# Side-chain swaps in a minibinder against a lasso peptide biosynthesis B2 protein

Target, the lasso peptide biosynthesis B2 protein from Halomonadaceae (possibly one domain of it): MELTMLKTLRRFVRLPWHRKALLLESSLWLALAWVLVRGLPFRFWSRWLGHQAAGEVELDAVDRDSRALEICWSIRALNSRMGEPFTCLMLAMAAQWMMHRRRISSCLVLGTLTEQDAQRRPTFKAHAWVRDAGGVILGHQDEPYVALSSFVRCYPVRERAA

Starting minibinder, 89 residues: NEDEEELAISDYVLEFFQLFIDVGDAISGFFERASLSDNLSDEDYDKALRYFRFLRSIVEEFREAQESGDPDAMEEVVRRLRDFLKEVQ

The site combines a helical patch around target Phe42 and Arg47 with strands carrying Gln52, Leu110, Phe124, Leu148 and Phe151. The binder meets it with its first two helices. All structures and outcomes here come from a prediction model, and no binding was measured. Each round applies several swaps to the best design so far, called the reference.

## 1. F20Y/F31S/A48F

Binder Phe20 rests on target Thr112, Phe124 and Lys125, and Phe31 on Pro122, while Ala48 has no steady partner. Predicted binding is unchanged, so the starting design remains the reference. Tyr20 keeps the packing and adds hydrogen bonds to target Thr114 and the Leu113 backbone. Ser31 largely lets go of Pro122 as Phe48 reaches it, so gains and losses may cancel.

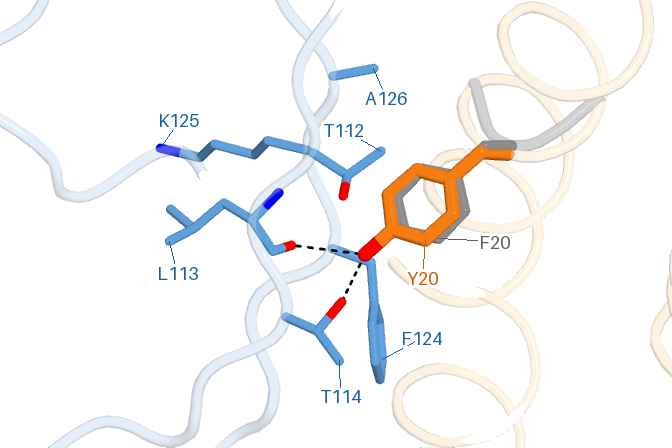
F20Y near target Thr112, Leu113, Thr114 and Phe124, with the old side chain gray, the new one orange and target residues blue. Dashes in these pictures mark polar contacts in a single prediction; the text follows the consensus of the predictions, so the two can differ.

## 2. I21V/F31L

Binder Ile21 packs against target Ala126, and Phe31 against Pro122. The variant comes out level in the prediction and is not kept. The shorter Val21 only grazes Ala126, while Leu31 still covers Pro122, which apparently does not need an aromatic partner.

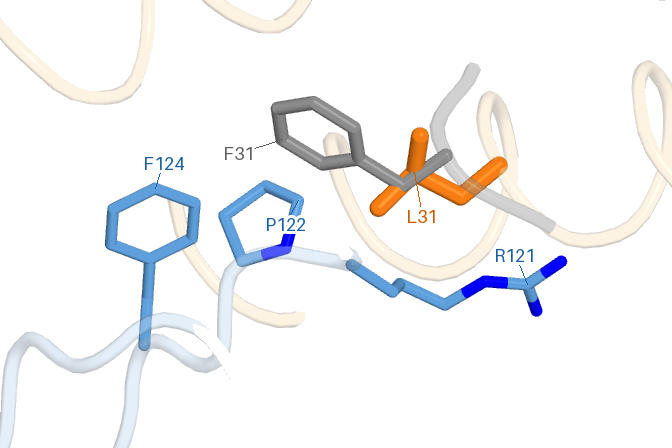
F31L beside target Arg121, Pro122 and Phe124.

## 3. Y51F/R63E/Q66H

In the binder's second helix, Tyr51 makes no lasting contact and Arg63 lies on target Leu148. Gln66 touches Ala54 and hydrogen-bonds to Gln52, Ser149 and the Leu148 backbone. Together the swaps reduce predicted binding. His66 retains the bonds to Gln52 and Ser149, but its backbone partner becomes Ala53. Glu63 only brushes Leu148, as Phe51 does Phe124. A looser hold around Leu148 may be the cost.

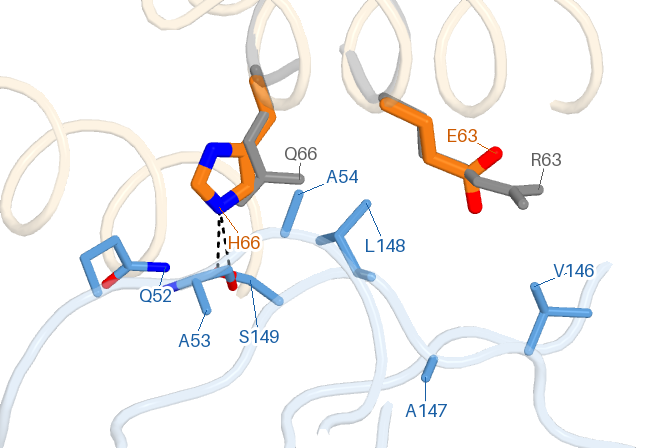
Q66H and R63E with target Gln52, Ala53, Leu148 and Ser149.

## 4. S10W/V13Q/R63V

Binder Ser10 and Val13 both sit against target Phe151, with Val13 also meeting Gln52 and Ser149. Arg63 contacts Leu148. This variant falls far behind in the prediction, with no reliable pose from which to read contacts. Tryptophan may crowd a space suited to serine, and glutamine may bury a polar amide, but the swaps cannot be separated.

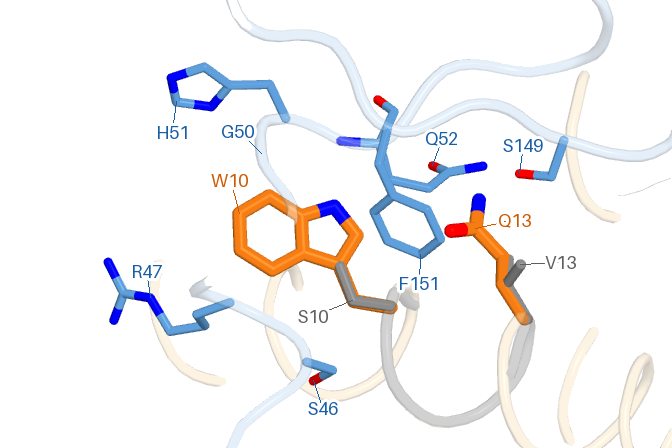
V13Q and S10W, overlaid on the earlier design's pose, near target Ser46, Gln52 and Phe151.

## 5. F20Y/A48P

Binder Phe20 lies on target Thr112, Phe124 and Lys125, and Ala48 is free of steady contact. The prediction shows no real change, and the reference stands. Tyr20 again bonds to target Thr114 and the Leu113 backbone, and Pro48 meets Pro122. The hydroxyl's bonds may merely repay the cost of leaving water.

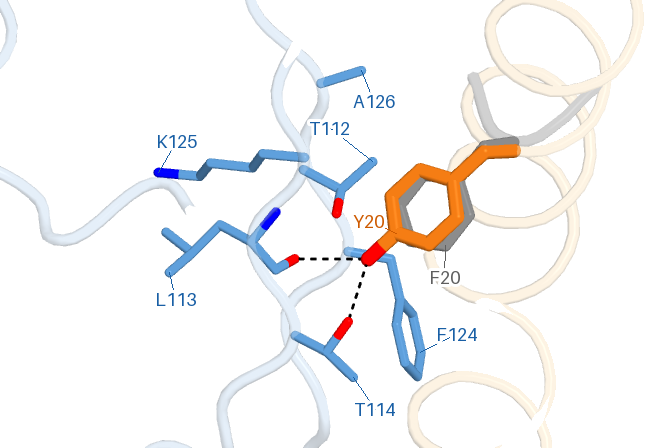
F20Y with target Thr112, Leu113, Thr114 and Lys125.

## 6. L14V/F20V/F31Y

Binder Leu14 nestles among target Phe42, Trp45, Ser46, Leu49 and Phe151. Phe20 spans Thr112, Phe124 and Lys125, and Phe31 covers Pro122. Predicted binding is sharply reduced. Val14 reaches only Phe42 and Phe151, and Val20 only Thr112, although Tyr31 holds Pro122 and adds Arg121. Shrinking two hydrophobic side chains at once probably leaves both surfaces poorly filled.

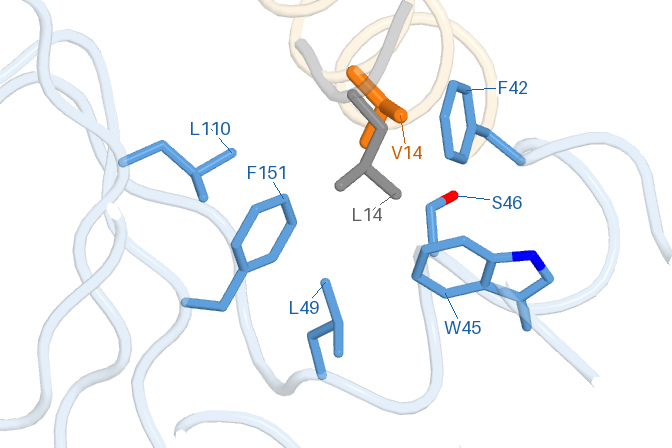
L14V among target Phe42, Trp45, Ser46, Leu49 and Phe151.

## 7. L7R/F16Y

Binder Leu7 leans on target Arg47, and Phe16 on Leu148. The pair comes out behind in the prediction. Tyr16 preserves its contact, but Arg7 puts a positive charge beside Arg47, and binder Val13 and Leu14 lose some packing. Repulsion is a plausible cause, though the tyrosine may contribute.

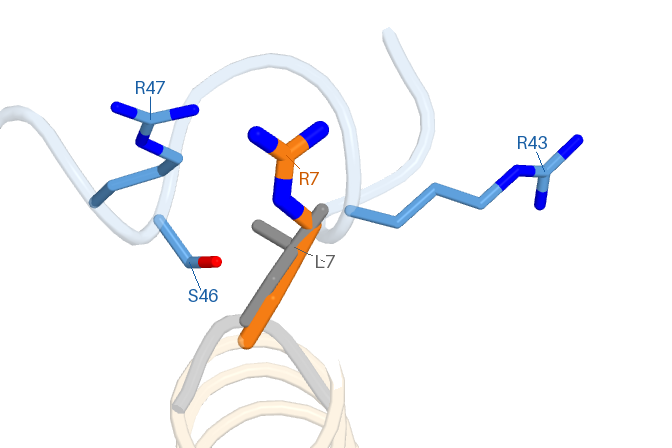
L7R beside target Arg43, Ser46 and Arg47.

## 8. I9T/Q18K

Binder Ile9 touches target Gln52, and Gln18 touches Phe42. With predicted binding unchanged, neither swap is adopted. Thr9 and Lys18 keep the same partners, probably because threonine shares isoleucine's branched shape and lysine, like glutamine, can lay its methylenes against a ring.

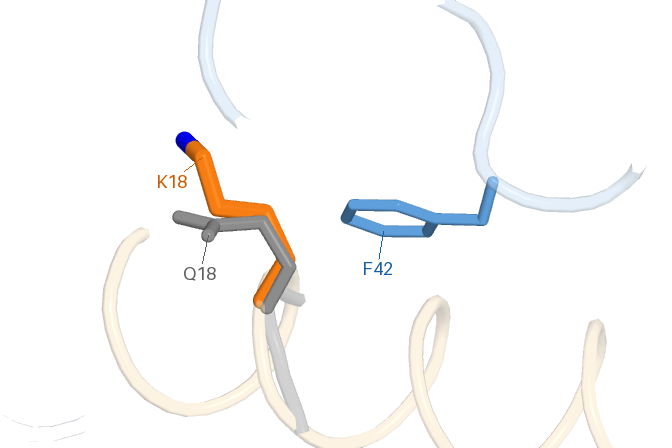
Q18K next to target Phe42.

## 9. F17L/Y45R

Binder Phe17 sits among target Leu89, Leu110, Ala126, His127 and Ala128, while Tyr45 packs against and hydrogen-bonds to Arg120. The prediction puts this variant far behind and gives it no dependable placement. Leucine may underfill the ring's pocket, and Arg45 would face a like charge. Either could be responsible.

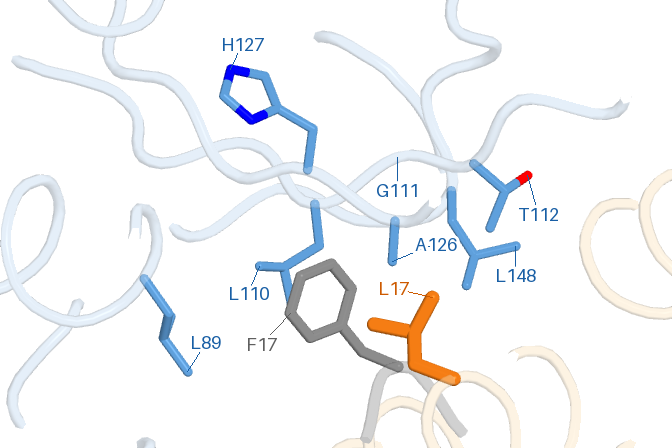
F17L with target Leu89, Leu110, Ala126 and His127.

## 10. Y51W/R63P

Binder Tyr51 has no steady target partner, whereas Arg63 rests on Leu148. Predicted binding is reduced. Trp51 finds no partner either, and Pro63 still touches Leu148, so the contacts explain little. Proline, which lacks a backbone NH, may strain the second helix.

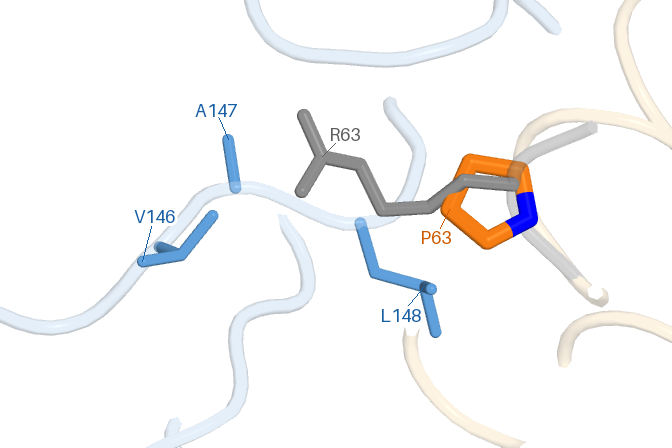
R63P near target Val146, Ala147 and Leu148.

## 11. L7E/S28M

Binder Leu7 packs on target Arg47, and Ser28 makes no persistent contact. This design comes out ahead in the prediction and becomes the reference, carrying both swaps forward. Glu7 only skims target Arg43, Ser46 and Arg47, but its charge complements the arginines, the reverse of round 7. The longer Met28 reaches Thr123. The gain could come from charge, added packing or both.

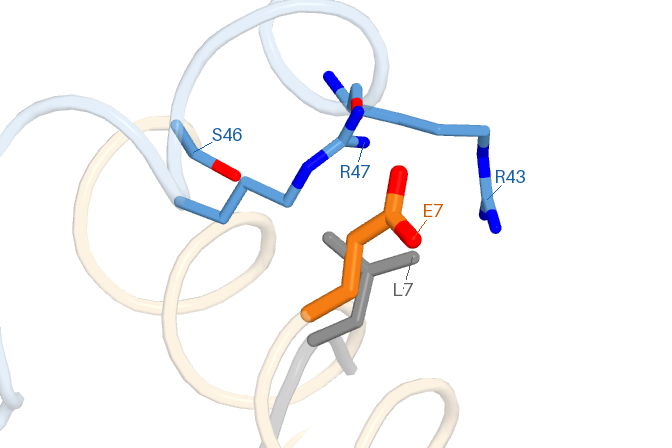
L7E beside target Arg43, Ser46 and Arg47.

## 12. F17T/F62Y

In the new reference, binder Phe17 contacts target Leu110, Ala126 and His127, and Phe62 contacts Leu148. Predicted binding drops steeply, and the binder shifts position. Thr17 now touches Phe42 and bonds to Ser149, while Tyr62 adds a bond to the Leu148 backbone. Binder Ile9 and Ser10 lose their packing. Removing the ring at 17 probably unseats the first helix, and the new hydrogen bonds do not compensate.

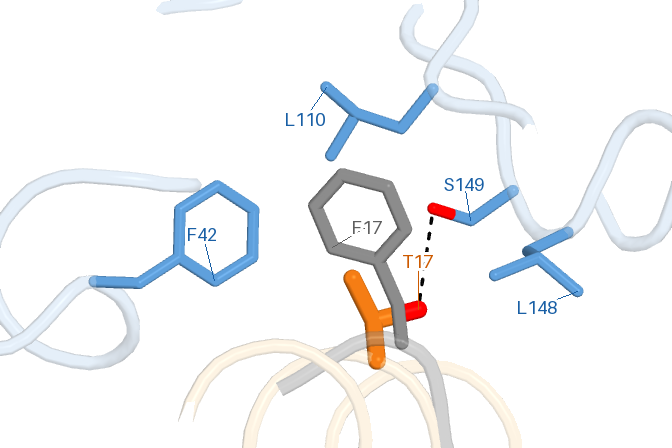
F17T, with the old binder overlaid on the new pose, near target Phe42, Leu110 and Ser149.

## 13. E6A/E15D

Binder Glu6 has no steady contact at this stage, and Glu15 just grazes target Phe42. The variant trails the reference in the prediction. Ala6 and Asp15 behave much like their predecessors, so contacts do not account for the loss. One less negative charge near a basic patch, or aspartate's lower helix propensity, might matter.

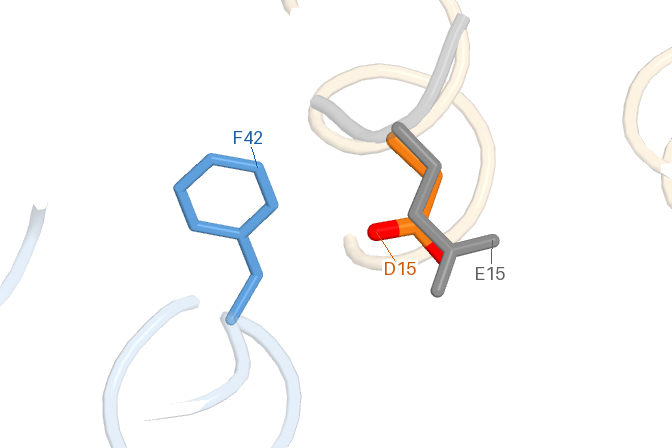
E15D next to target Phe42.

## 14. I9L/F17W/R63Y

Binder Ile9 meets target Gln52, Phe17 lies against Leu110, Ala126 and His127, and Arg63 lightly touches Val146 through Leu148. Predicted binding is greatly reduced, and no trustworthy pose emerges. Tryptophan may be too large here. With the leucine and threonine results, this suggests a pocket fitted to phenylalanine, although position 17 never changes alone.

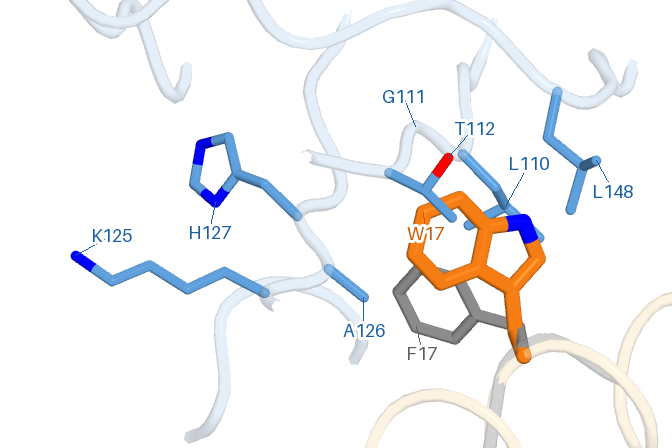
F17W, overlaid on the earlier design's pose, near target Leu110, Ala126 and His127.

## 15. E6P/I9A/D42Q

Of these binder residues, only Ile9 steadily touches the target, at Gln52. The combination comes out behind in the prediction. Ala9 hardly reaches Gln52, and binder Pro6 and Gln42 gain no partners. Lost packing may contribute, as may the removal of two acidic groups or a proline in the first helix.

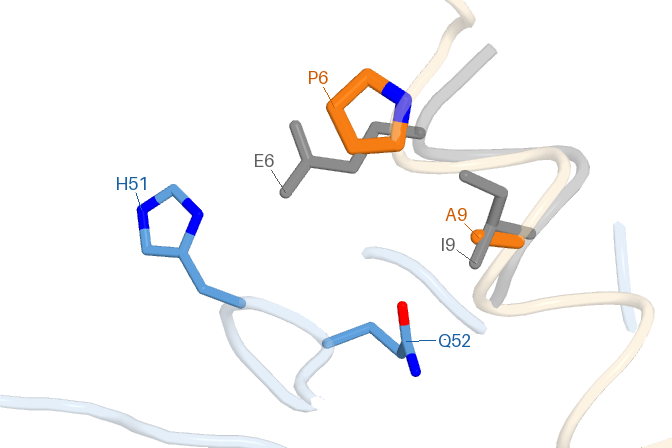
I9A and E6P near target His51 and Gln52.

## 16. D11I/L49Y/F52Y

Binder Asp11 packs on target Arg43 and bonds to its backbone. Binder Leu49 brushes Gln116, and Phe52 lies across Thr114, Glu115, Gln116 and Phe124. Predicted binding is improved, and all three swaps enter the reference. Ile11 gives up the hydrogen bond but packs against both Phe42 and Arg43, while the tyrosines keep their predecessors' contacts. Hydrophobic cover for Phe42 is the most visible explanation, though no variant isolates it.

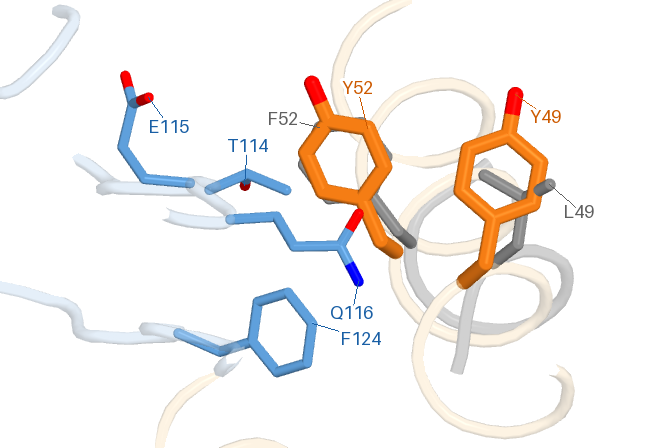
F52Y and L49Y with target Thr114, Glu115, Gln116 and Phe124.

## 17. E6Q/R56K/E64A

Binder Glu6 now hydrogen-bonds to target His51, Arg56 rests on Thr114, and Glu64 has no steady partner. The prediction leaves this variant about even with the reference, which is retained. Gln6 bonds to the target's Gln52 backbone instead, Lys56 keeps Thr114, and Ala64 stays off the interface. Similar contacts seem to substitute for one another.

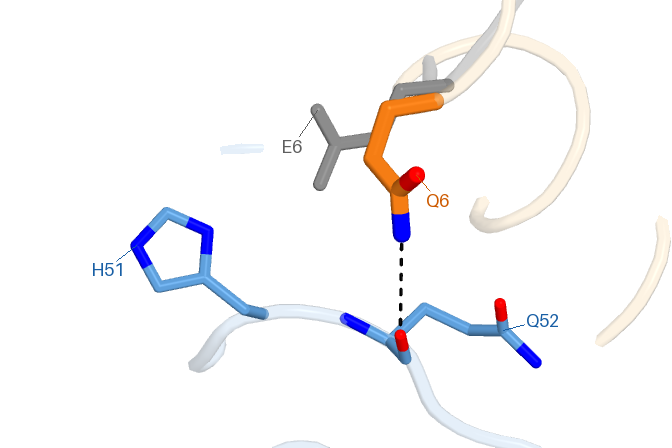
E6Q beside target His51 and Gln52.

## The best design and what the target favors

The design from round 16 is best overall. It carries L7E/D11I/S28M/L49Y/F52Y and comes out ahead of the start, with a confidently predicted interface. In its model, binder Glu7 forms a salt bridge with target Arg47, and Met28 packs along Pro122, Thr123 and Phe124.

Final sequence: NEDEEEEAISIYVLEFFQLFIDVGDAIMGFFERASLSDNLSDEDYDKAYRYYRFLRSIVEEFREAQESGDPDAMEEVVRRLRDFLKEVQ

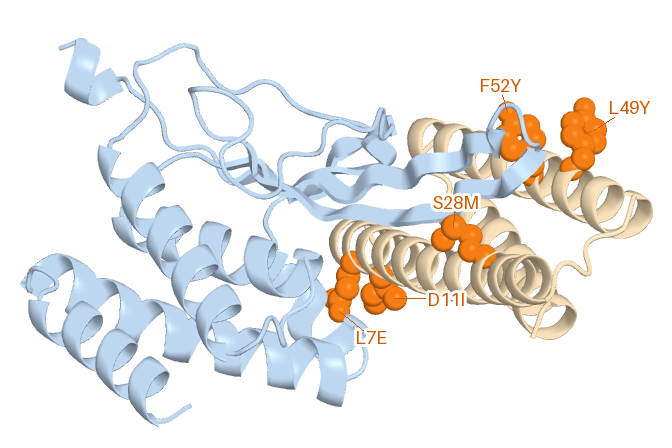
The final complex, with the target pale blue, the binder pale orange and side chains that differ from the start as orange spheres.

Since swaps always come in groups, preferences at single positions are inferences. The predictions favor a hydrophobic face on the binder's first helix: leucine at 14 in the pocket between target Phe42 and Phe151, phenylalanine at 17 against Leu110 and Ala126, and phenylalanine or tyrosine at 20 over Thr112 and Phe124. Beside target Phe151, they favor keeping the compact Ser10 and Val13.

Around this core, the favored binder has an acid at 7 facing target Arg47, a hydrophobic side chain at 11 against Phe42, and methionine at 28 along the Thr123 strand. Its second helix supplies an aromatic ring at 52 over target Phe124, Gln66 for hydrogen bonds to Gln52 and Ser149, and Arg63, since every variant replacing that residue falls behind. Binder positions 18, 31 and 48 appear more tolerant.

The predictions argue against shrinking the core side chains, enlarging positions 10 or 17, placing positive charge opposite the target's arginines, and putting proline at 63. Extra hydrogen bonds bring no evident predicted gain here, whereas filled hydrophobic surfaces and complementary charge accompany the improvements.